Design review of a nanobody against human TLR5

The binder covers a patch of human Toll-like receptor 5 (TLR5) where helices, loops and a little strand meet, presenting charged side chains, hydrophobic side chains and exposed backbone. It is a nanobody of 122 residues with three binding loops, CDR1 to CDR3. All structures and outcomes here are computed predictions, and none has been verified by measurement.

Target sequence: YKYDAYLCFSSKDFTWVQNALLKHLDTQYSDQNRFNLCFEERDFVPGENRIANIQDAIWNSRKIVCLVSRHFLRDGWCLEAFSYAQGRCLSDLNSALIMVVVGSLSQYQLMKHQSIRGFVQKQQYLRWPEDLQDVGWFLHKLSQQI

Starting nanobody: EVQLVESGGGLVQPGGSLRLSCAASGFTFSDYAMGWFRQAPGQEREFVAYISWSGGSTDYSDSAKGRFTISRDNAKNTVYLQMNSLKPEDTGVYFCAATEYLYDSSGTYDYWGQGTQVTVSS

Predicted structure:
Amino acid sequence: YKYDAYLCFSSKDFTWVQNALLKHLDTQYSDQNRFNLCFEERDFVPGENRIANIQDAIWNSRKIVCLVSRHFLRDGWCLEAFSYAQGRCLSDLNSALIMVVVGSLSQYQLMKHQSIRGFVQKQQYLRWPEDLQDVGWFLHKLSQQI
Amino acid sequence: EVQLVESGGGLVQPGGSLRLSCAASGFTFSDYAMGWFRQAPGQEREFVAYISWSGGSTDYSDSAKGRFTISRDNAKNTVYLQMNSLKPEDTGVYFCAATEYLYDSSGTYDYWGQGTQVTVSS
């Protein structure tokens, strides 16, 4: 795989993702970080079809991490990417798709979205912690799943 | 449609106290984390305090710790900043901000108020 993980998130979340995740996980942000990550704002090919870039990122990445915020759920491209990534996981199969819920989204609110409903029903997701003291532990846990 | 309206600013002597309020409308308040920021003339806007959507987690800048207390009342759609032991360095425009994220001291918030002036001088 070209990348350890493709980070799928709404462009509205980019600055938060940069400060909360990329600075701690991505090797281009620090050589002490562990992962070679892919995300749209840096790694997509300008001028190419956006769906083709998403598909290439999904197939060239060992893991797909979807950062599910309210912005994510309002973005048709993000929901399409989630659905396409599920299709790649046709064997166990492997849980190549990691769903991370960000913000005050209840299970009821998540269940309204057909694209993610299977993951939500099985409780197959992580929650970004509300308690700031838990963020370091959460990043360690997320790193183990990547 | 979305509005954050700060109030409670004013002129106060050093060592005094003020309580800022921020009334929110146009969105589901209990879904948002809230922050207070301040800006002195010629300075960058700086983080002061943060409170999570349930009120279960708070954070403060080094300059605010021990003197300021952020709180919220989700039934009244209001966030507060109790400022005690005020210093001239606390002078500035105080902004209320709302975000769907847990924490962002960088100032990346979805909504911002217009600000309320706080002046600390003898």

Numbering runs sequentially along each chain, without an antibody scheme. Every mutation is in the binder, and each step is compared with the parent sequence, the best design up to that point.

Step 1 looks at p.Ser52His and p.Trp53Thr in CDR2 with p.Leu102Ile in CDR3, and the predicted call is reduced binding. In the parent, Ser52 hydrogen-bonds to target Glu130, Trp53 rests against target Gly103, Ser104 and Glu130, and Leu102 lies along target Trp128 to Glu130. The variant cannot be placed reliably, so its contacts are unknown. Crowding at position 52 or losing the large ring at 53 could be responsible. The parent sequence stays.

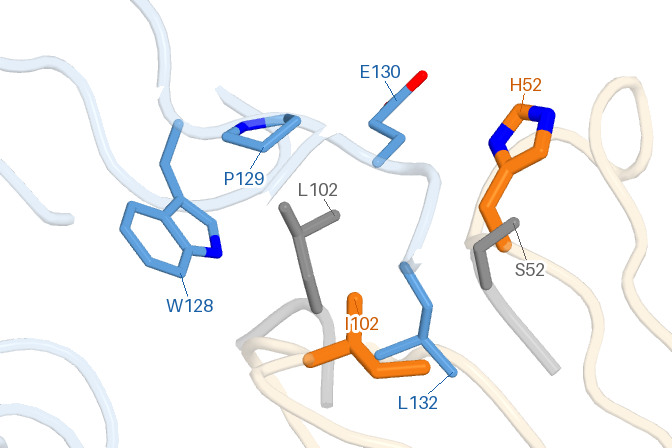
Binder p.Leu102Ile and p.Ser52His, with old side chains gray, new ones orange, and target Trp128, Pro129, Glu130 and Leu132 blue. Dashes in these pictures mark polar contacts in a single prediction; the description keeps to bonds found in a majority of the models.

Step 2 combines p.Tyr50Leu in CDR2 with p.Glu100Tyr and p.Leu102Ile in CDR3, and the computed consequence for complex formation is a slight gain. Position 100 trades a salt bridge with target Arg74 for broader packing and hydrogen bonds to the backbone of target Arg70 and Val102. Ile102 makes a backbone hydrogen bond to target Trp128, while Leu50 only grazes target Leu132, where tyrosine had packed. The new CDR3 contacts may just outweigh a looser hold on that leucine. All three mutations carry forward.

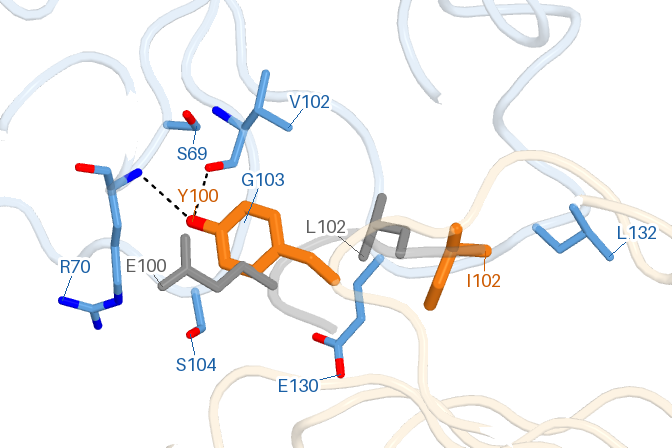
Binder p.Glu100Tyr and p.Leu102Ile with target Ser69, Arg70, Val102, Gly103, Glu130 and Leu132.

In step 3, after p.Thr99Val, p.Tyr100Glu and p.Asp104Gly in CDR3, the modelled interface is far less stable. Of the replaced residues, Tyr100 has substantial contacts around target Arg70, Asp104 brushes target Leu132, and Thr99 has no lasting partner. No trustworthy arrangement emerges for the variant, so contacts cannot explain the loss, although glycine might make the loop too flexible. The mutations are dropped.

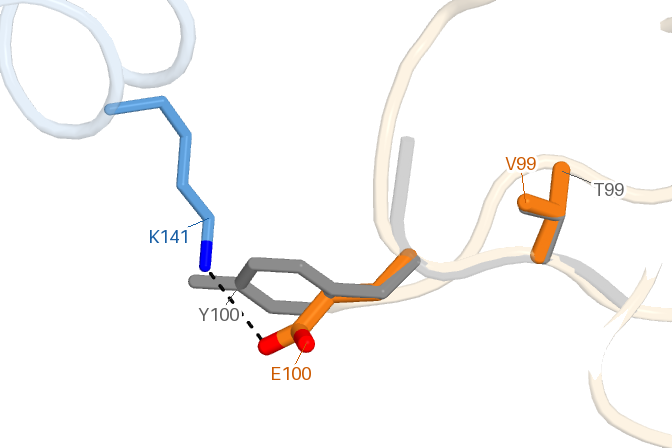
Binder p.Tyr100Glu and p.Thr99Val with target Lys141, the old binder laid onto the new pose.

For step 4, consider p.Thr99Val with p.Tyr100Gln, a pair expected to improve binding. Position 99 stays out of steady contact. Gln100 gives up the tyrosine's packing and hydrogen bonds and only skims target Trp16 and His71, while binder Tyr101 gains contact with target Gly103. These contacts do not readily explain the gain, but they suggest that a ring at position 100 is dispensable. Both mutations are kept.

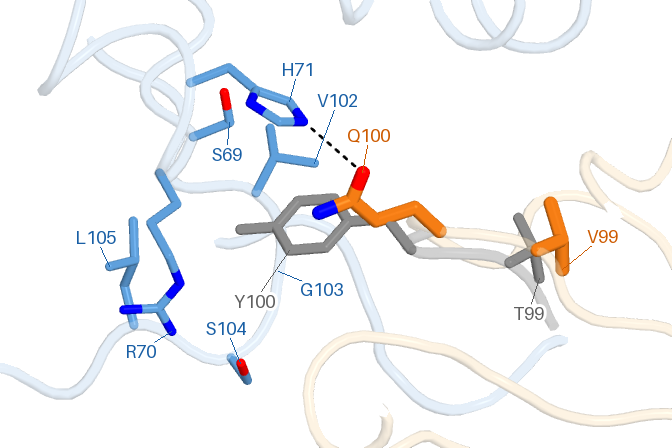
Binder p.Tyr100Gln and p.Thr99Val with target Ser69, Arg70, His71, Val102 and Gly103.

The step 5 variant, p.Ala33Tyr in CDR1 with p.Gln100Glu, shows greatly improved predicted binding. Where Ala33 had no stable contact, Tyr33 reaches target Glu130, lying against it and hydrogen-bonding to its backbone. Glu100 replaces glancing contacts with a salt bridge to target Arg70. Binder Tyr103 loses packing on target Trp16 and a hydrogen bond to target Asn19. Longer reach and complementary charge may both contribute, and both mutations enter the parent sequence. Val99 and Glu100 also appear in step 3, which casts suspicion on Gly104 there, though that variant lacks Tyr33 too.

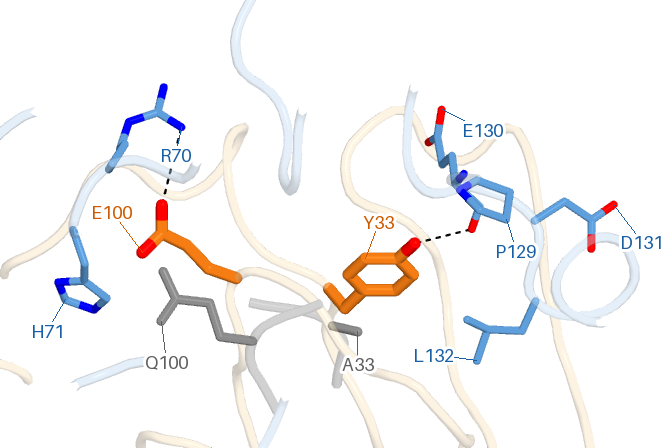
Binder p.Ala33Tyr and p.Gln100Glu with target Arg70, His71 and Pro129 to Leu132.

Step 6 brings p.Asp31Gln, p.Ser54Lys, p.Ser57Tyr and p.Tyr101Asn, spanning all three loops, and the computed interface is far worse than the parent's. Gln31 has a hydrogen bond to target Arg70 in place of a salt bridge. Lys54 loses the serine's hydrogen bonds to target Glu130 and hardly meets it, despite the opposite charge. Tyr57 spreads over target Asp131 to Gln133 but loses a hydrogen bond, and Asn101 covers less of the surface around target Trp16 than tyrosine does. Any of these losses could matter, and no mutation is retained.

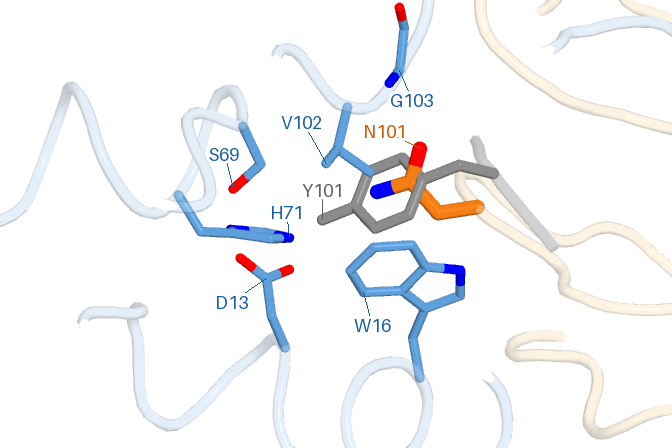
Binder p.Tyr101Asn with target Asp13, Trp16, Ser69, His71, Val102 and Gly103.

Step 7 looks at p.Tyr33Ala with p.Asp104Pro, and the predicted call is much weaker binding. Pro104 sits more closely against target Leu132 than aspartate does, but Ala33 cannot reach target Glu130. Binder Ser54 and Ser57 also lose hydrogen bonding, and binder Asp59 comes near the like charge of target Asp131. The added packing seems a poor exchange for this disturbance, and the parent sequence stands.

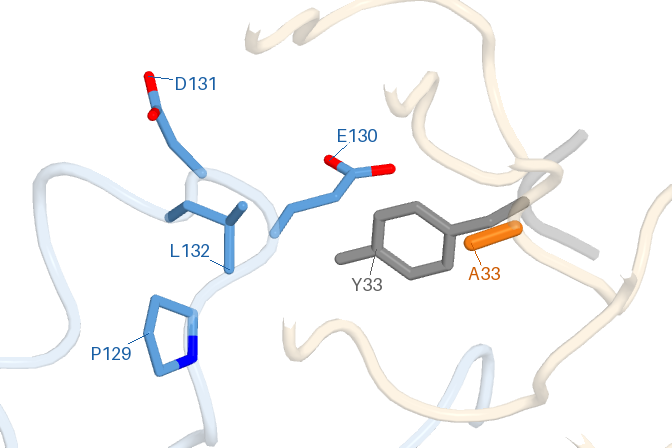
Binder p.Tyr33Ala with target Pro129, Glu130, Asp131 and Leu132.

Step 8 pairs p.Tyr33Ala with p.Ile102Arg, and the modelled consequence for complex formation is a large loss. Arg102 keeps the isoleucine's backbone hydrogen bond to target Trp128 and its contact with target Leu132. Position 33 again lets go of target Glu130, and binder Glu100 loses its salt bridge. The missing tyrosine is a likely cause, though arginine may contribute indirectly. Neither mutation is kept.

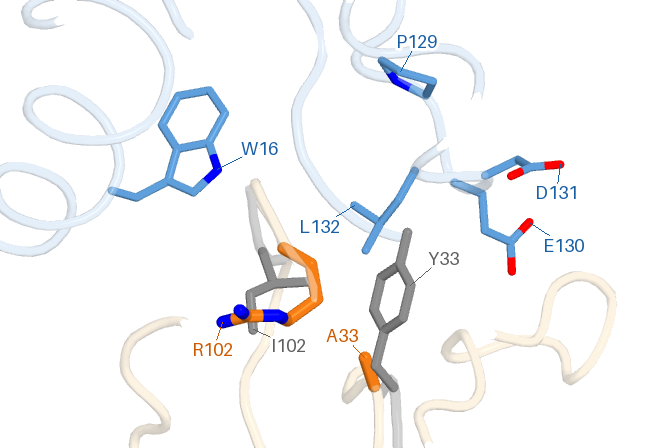
Binder p.Ile102Arg and p.Tyr33Ala with target Trp16 and Pro129 to Leu132.

In step 9, after p.Tyr33Ala and p.Val99Pro, the interface is predicted to be far less stable. The variant has no dependable placement to compare. Binder Val99 has no steady target partner, so proline might act by distorting CDR3. The parent sequence is unchanged. Every variant that removes Tyr33 fares much worse, which points to its hold on target Glu130, although none removes it alone.

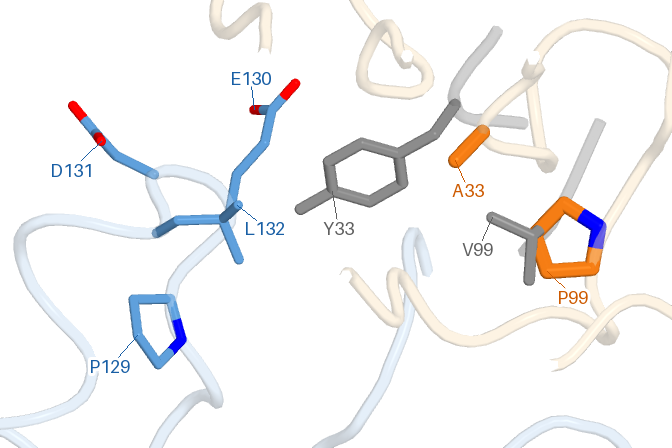
Binder p.Tyr33Ala and p.Val99Pro with target Pro129 to Leu132.

For step 10, consider p.Asp59Leu in CDR2 with p.Ser105Ala, p.Ser106Glu and p.Gly107Gln in CDR3, together expected to improve binding slightly. Leu59 newly grazes target Leu132, Ala105 brushes it as serine did, and positions 106 and 107 stay free. Binder Tyr101 shifts from target Asp13 toward target His71 and the Arg70 backbone, and binder Ile102 adds a backbone hydrogen bond to target Trp16. The benefit may come from this settling of CDR3, or from removing an acid near target Asp131. All four carry forward.

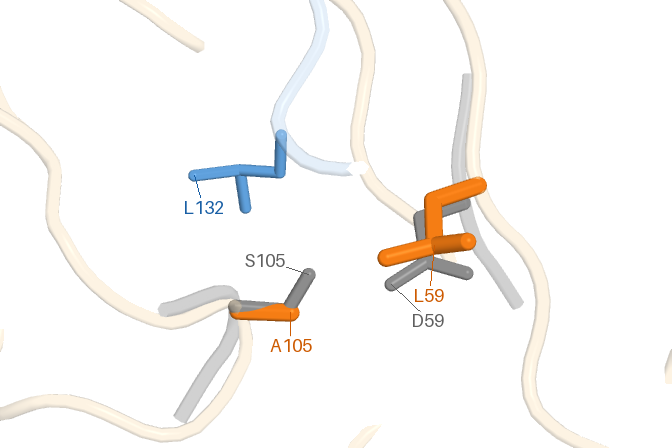
Binder p.Ser105Ala and p.Asp59Leu with target Leu132.

The step 11 variant, p.Thr108Arg in CDR3, shows essentially unchanged predicted binding. Neither side chain holds a lasting contact with TLR5, so the added charge presumably finds no partner. The parent sequence keeps Thr108.

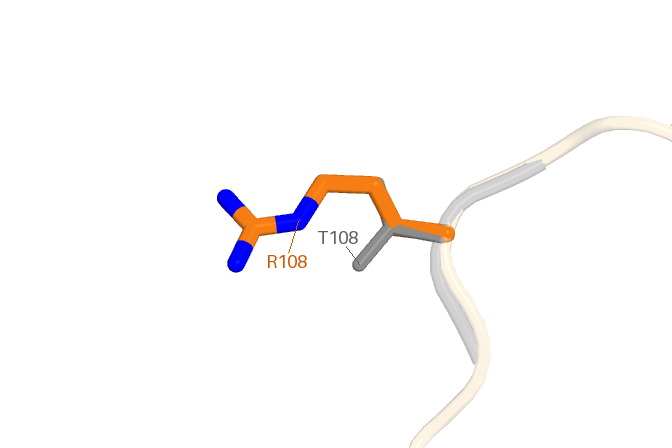
Binder p.Thr108Arg, with no target residue close enough to be drawn.

Step 12 brings p.Ile102Met and p.Thr108Glu, and the computed interface is about equal to the parent's. Met102 preserves the backbone hydrogen bonds to target Trp16 and Trp128 and the packing against target Leu132, while position 108 remains out of contact. Backbone bonding can survive a side chain swap, which may explain the tolerance. Neither mutation is adopted.

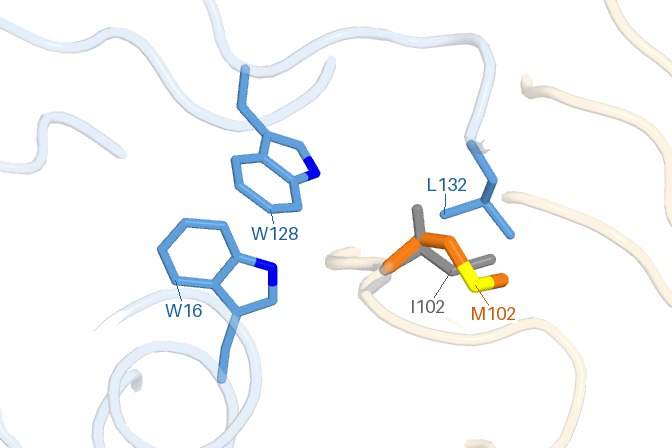
Binder p.Ile102Met with target Trp16, Trp128 and Leu132.

Step 13 looks at p.Tyr101Glu and p.Tyr103Trp in CDR3, and the predicted call is little change in binding. Glu101 still meets target Trp16 and Val102, but loses the hydrogen bond to target Arg70 and approaches the like charge of target Asp13. Trp103 extends the tyrosine's coverage of target Trp16, Asn19 and Ala20 to Thr15. Binder Glu100 swaps its salt bridge for a hydrogen bond to target His71. Gains and losses may cancel, and the parent sequence stays.

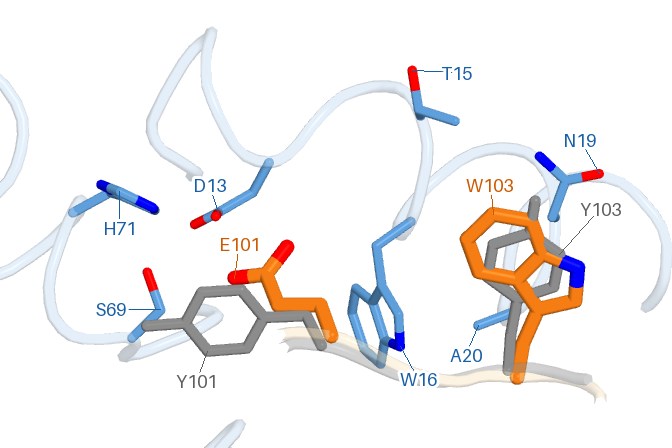
Binder p.Tyr101Glu and p.Tyr103Trp with target Asp13, Thr15, Trp16, Asn19, Ala20 and His71.

For step 14, consider p.Asp31Gln in CDR1, which is expected to leave binding about the same. Gln31 still lies against target Arg70, without the aspartate's salt bridge or its hydrogen bond to target Ser104. Binder Leu50 and Leu59 gain packing on target Leu132 and Gln133, respectively. The charge appears dispensable, so the loss in step 6 probably involves the other mutations. Asp31 remains.

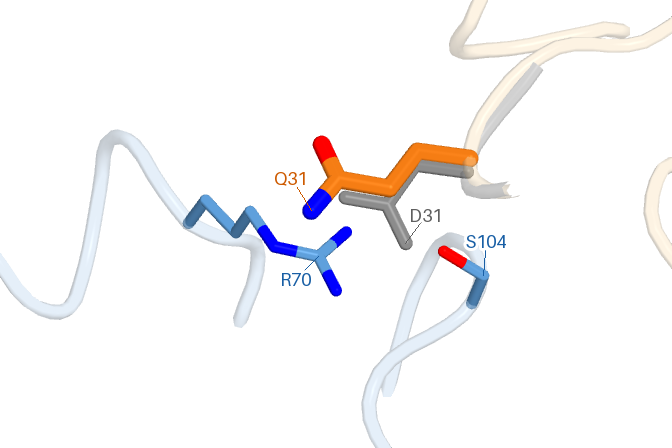
Binder p.Asp31Gln with target Arg70 and Ser104.

The best design overall comes from step 10, with a confidently modelled interface and far better predicted binding than the start. It carries p.Ala33Tyr, p.Tyr50Leu, p.Asp59Leu, p.Thr99Val, p.Leu102Ile, p.Ser105Ala, p.Ser106Glu and p.Gly107Gln, with position 100 back at its original glutamate.

Final nanobody: EVQLVESGGGLVQPGGSLRLSCAASGFTFSDYYMGWFRQAPGQEREFVALISWSGGSTLYSDSAKGRFTISRDNAKNTVYLQMNSLKPEDTGVYFCAAVEYIYDAEQTYDYWGQGTQVTVSS

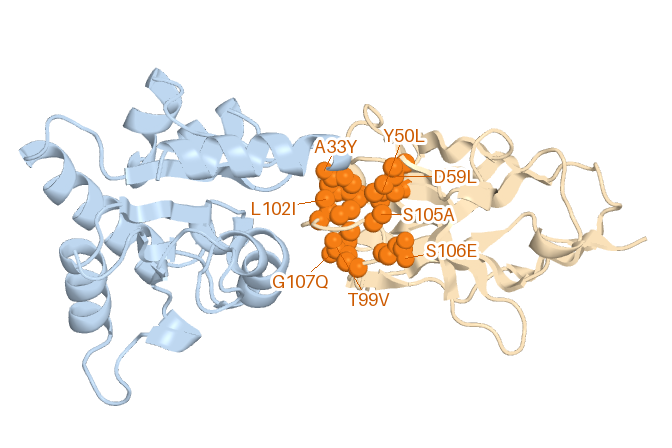
The whole final complex, with TLR5 pale blue, the binder pale orange and side chains that differ from the start as orange spheres.

The predictions favor a binder that surrounds target Glu130 and Asp131, using aromatic Tyr33 and Trp53 for packing and small hydroxyl side chains at 52, 54 and 57 for hydrogen bonds. Target Arg70 pairs with binder acids at 100 and 31, though glutamine serves about as well at 31. In CDR3, the favored design sets rings at 101 and 103 around target Trp16, with Glu101 tolerated alongside Trp103. Isoleucine or methionine at 102 packs against target Leu132 while making backbone hydrogen bonds, and position 108 accepts either charge.

The predictions argue most consistently against shrinking binder Tyr33 to alanine. With less certainty, since each comes from a single combined step, they also discourage bulky replacements for the CDR2 serines, threonine at 53, asparagine at 101, arginine at 102, proline at 99, and glycine or proline at 104.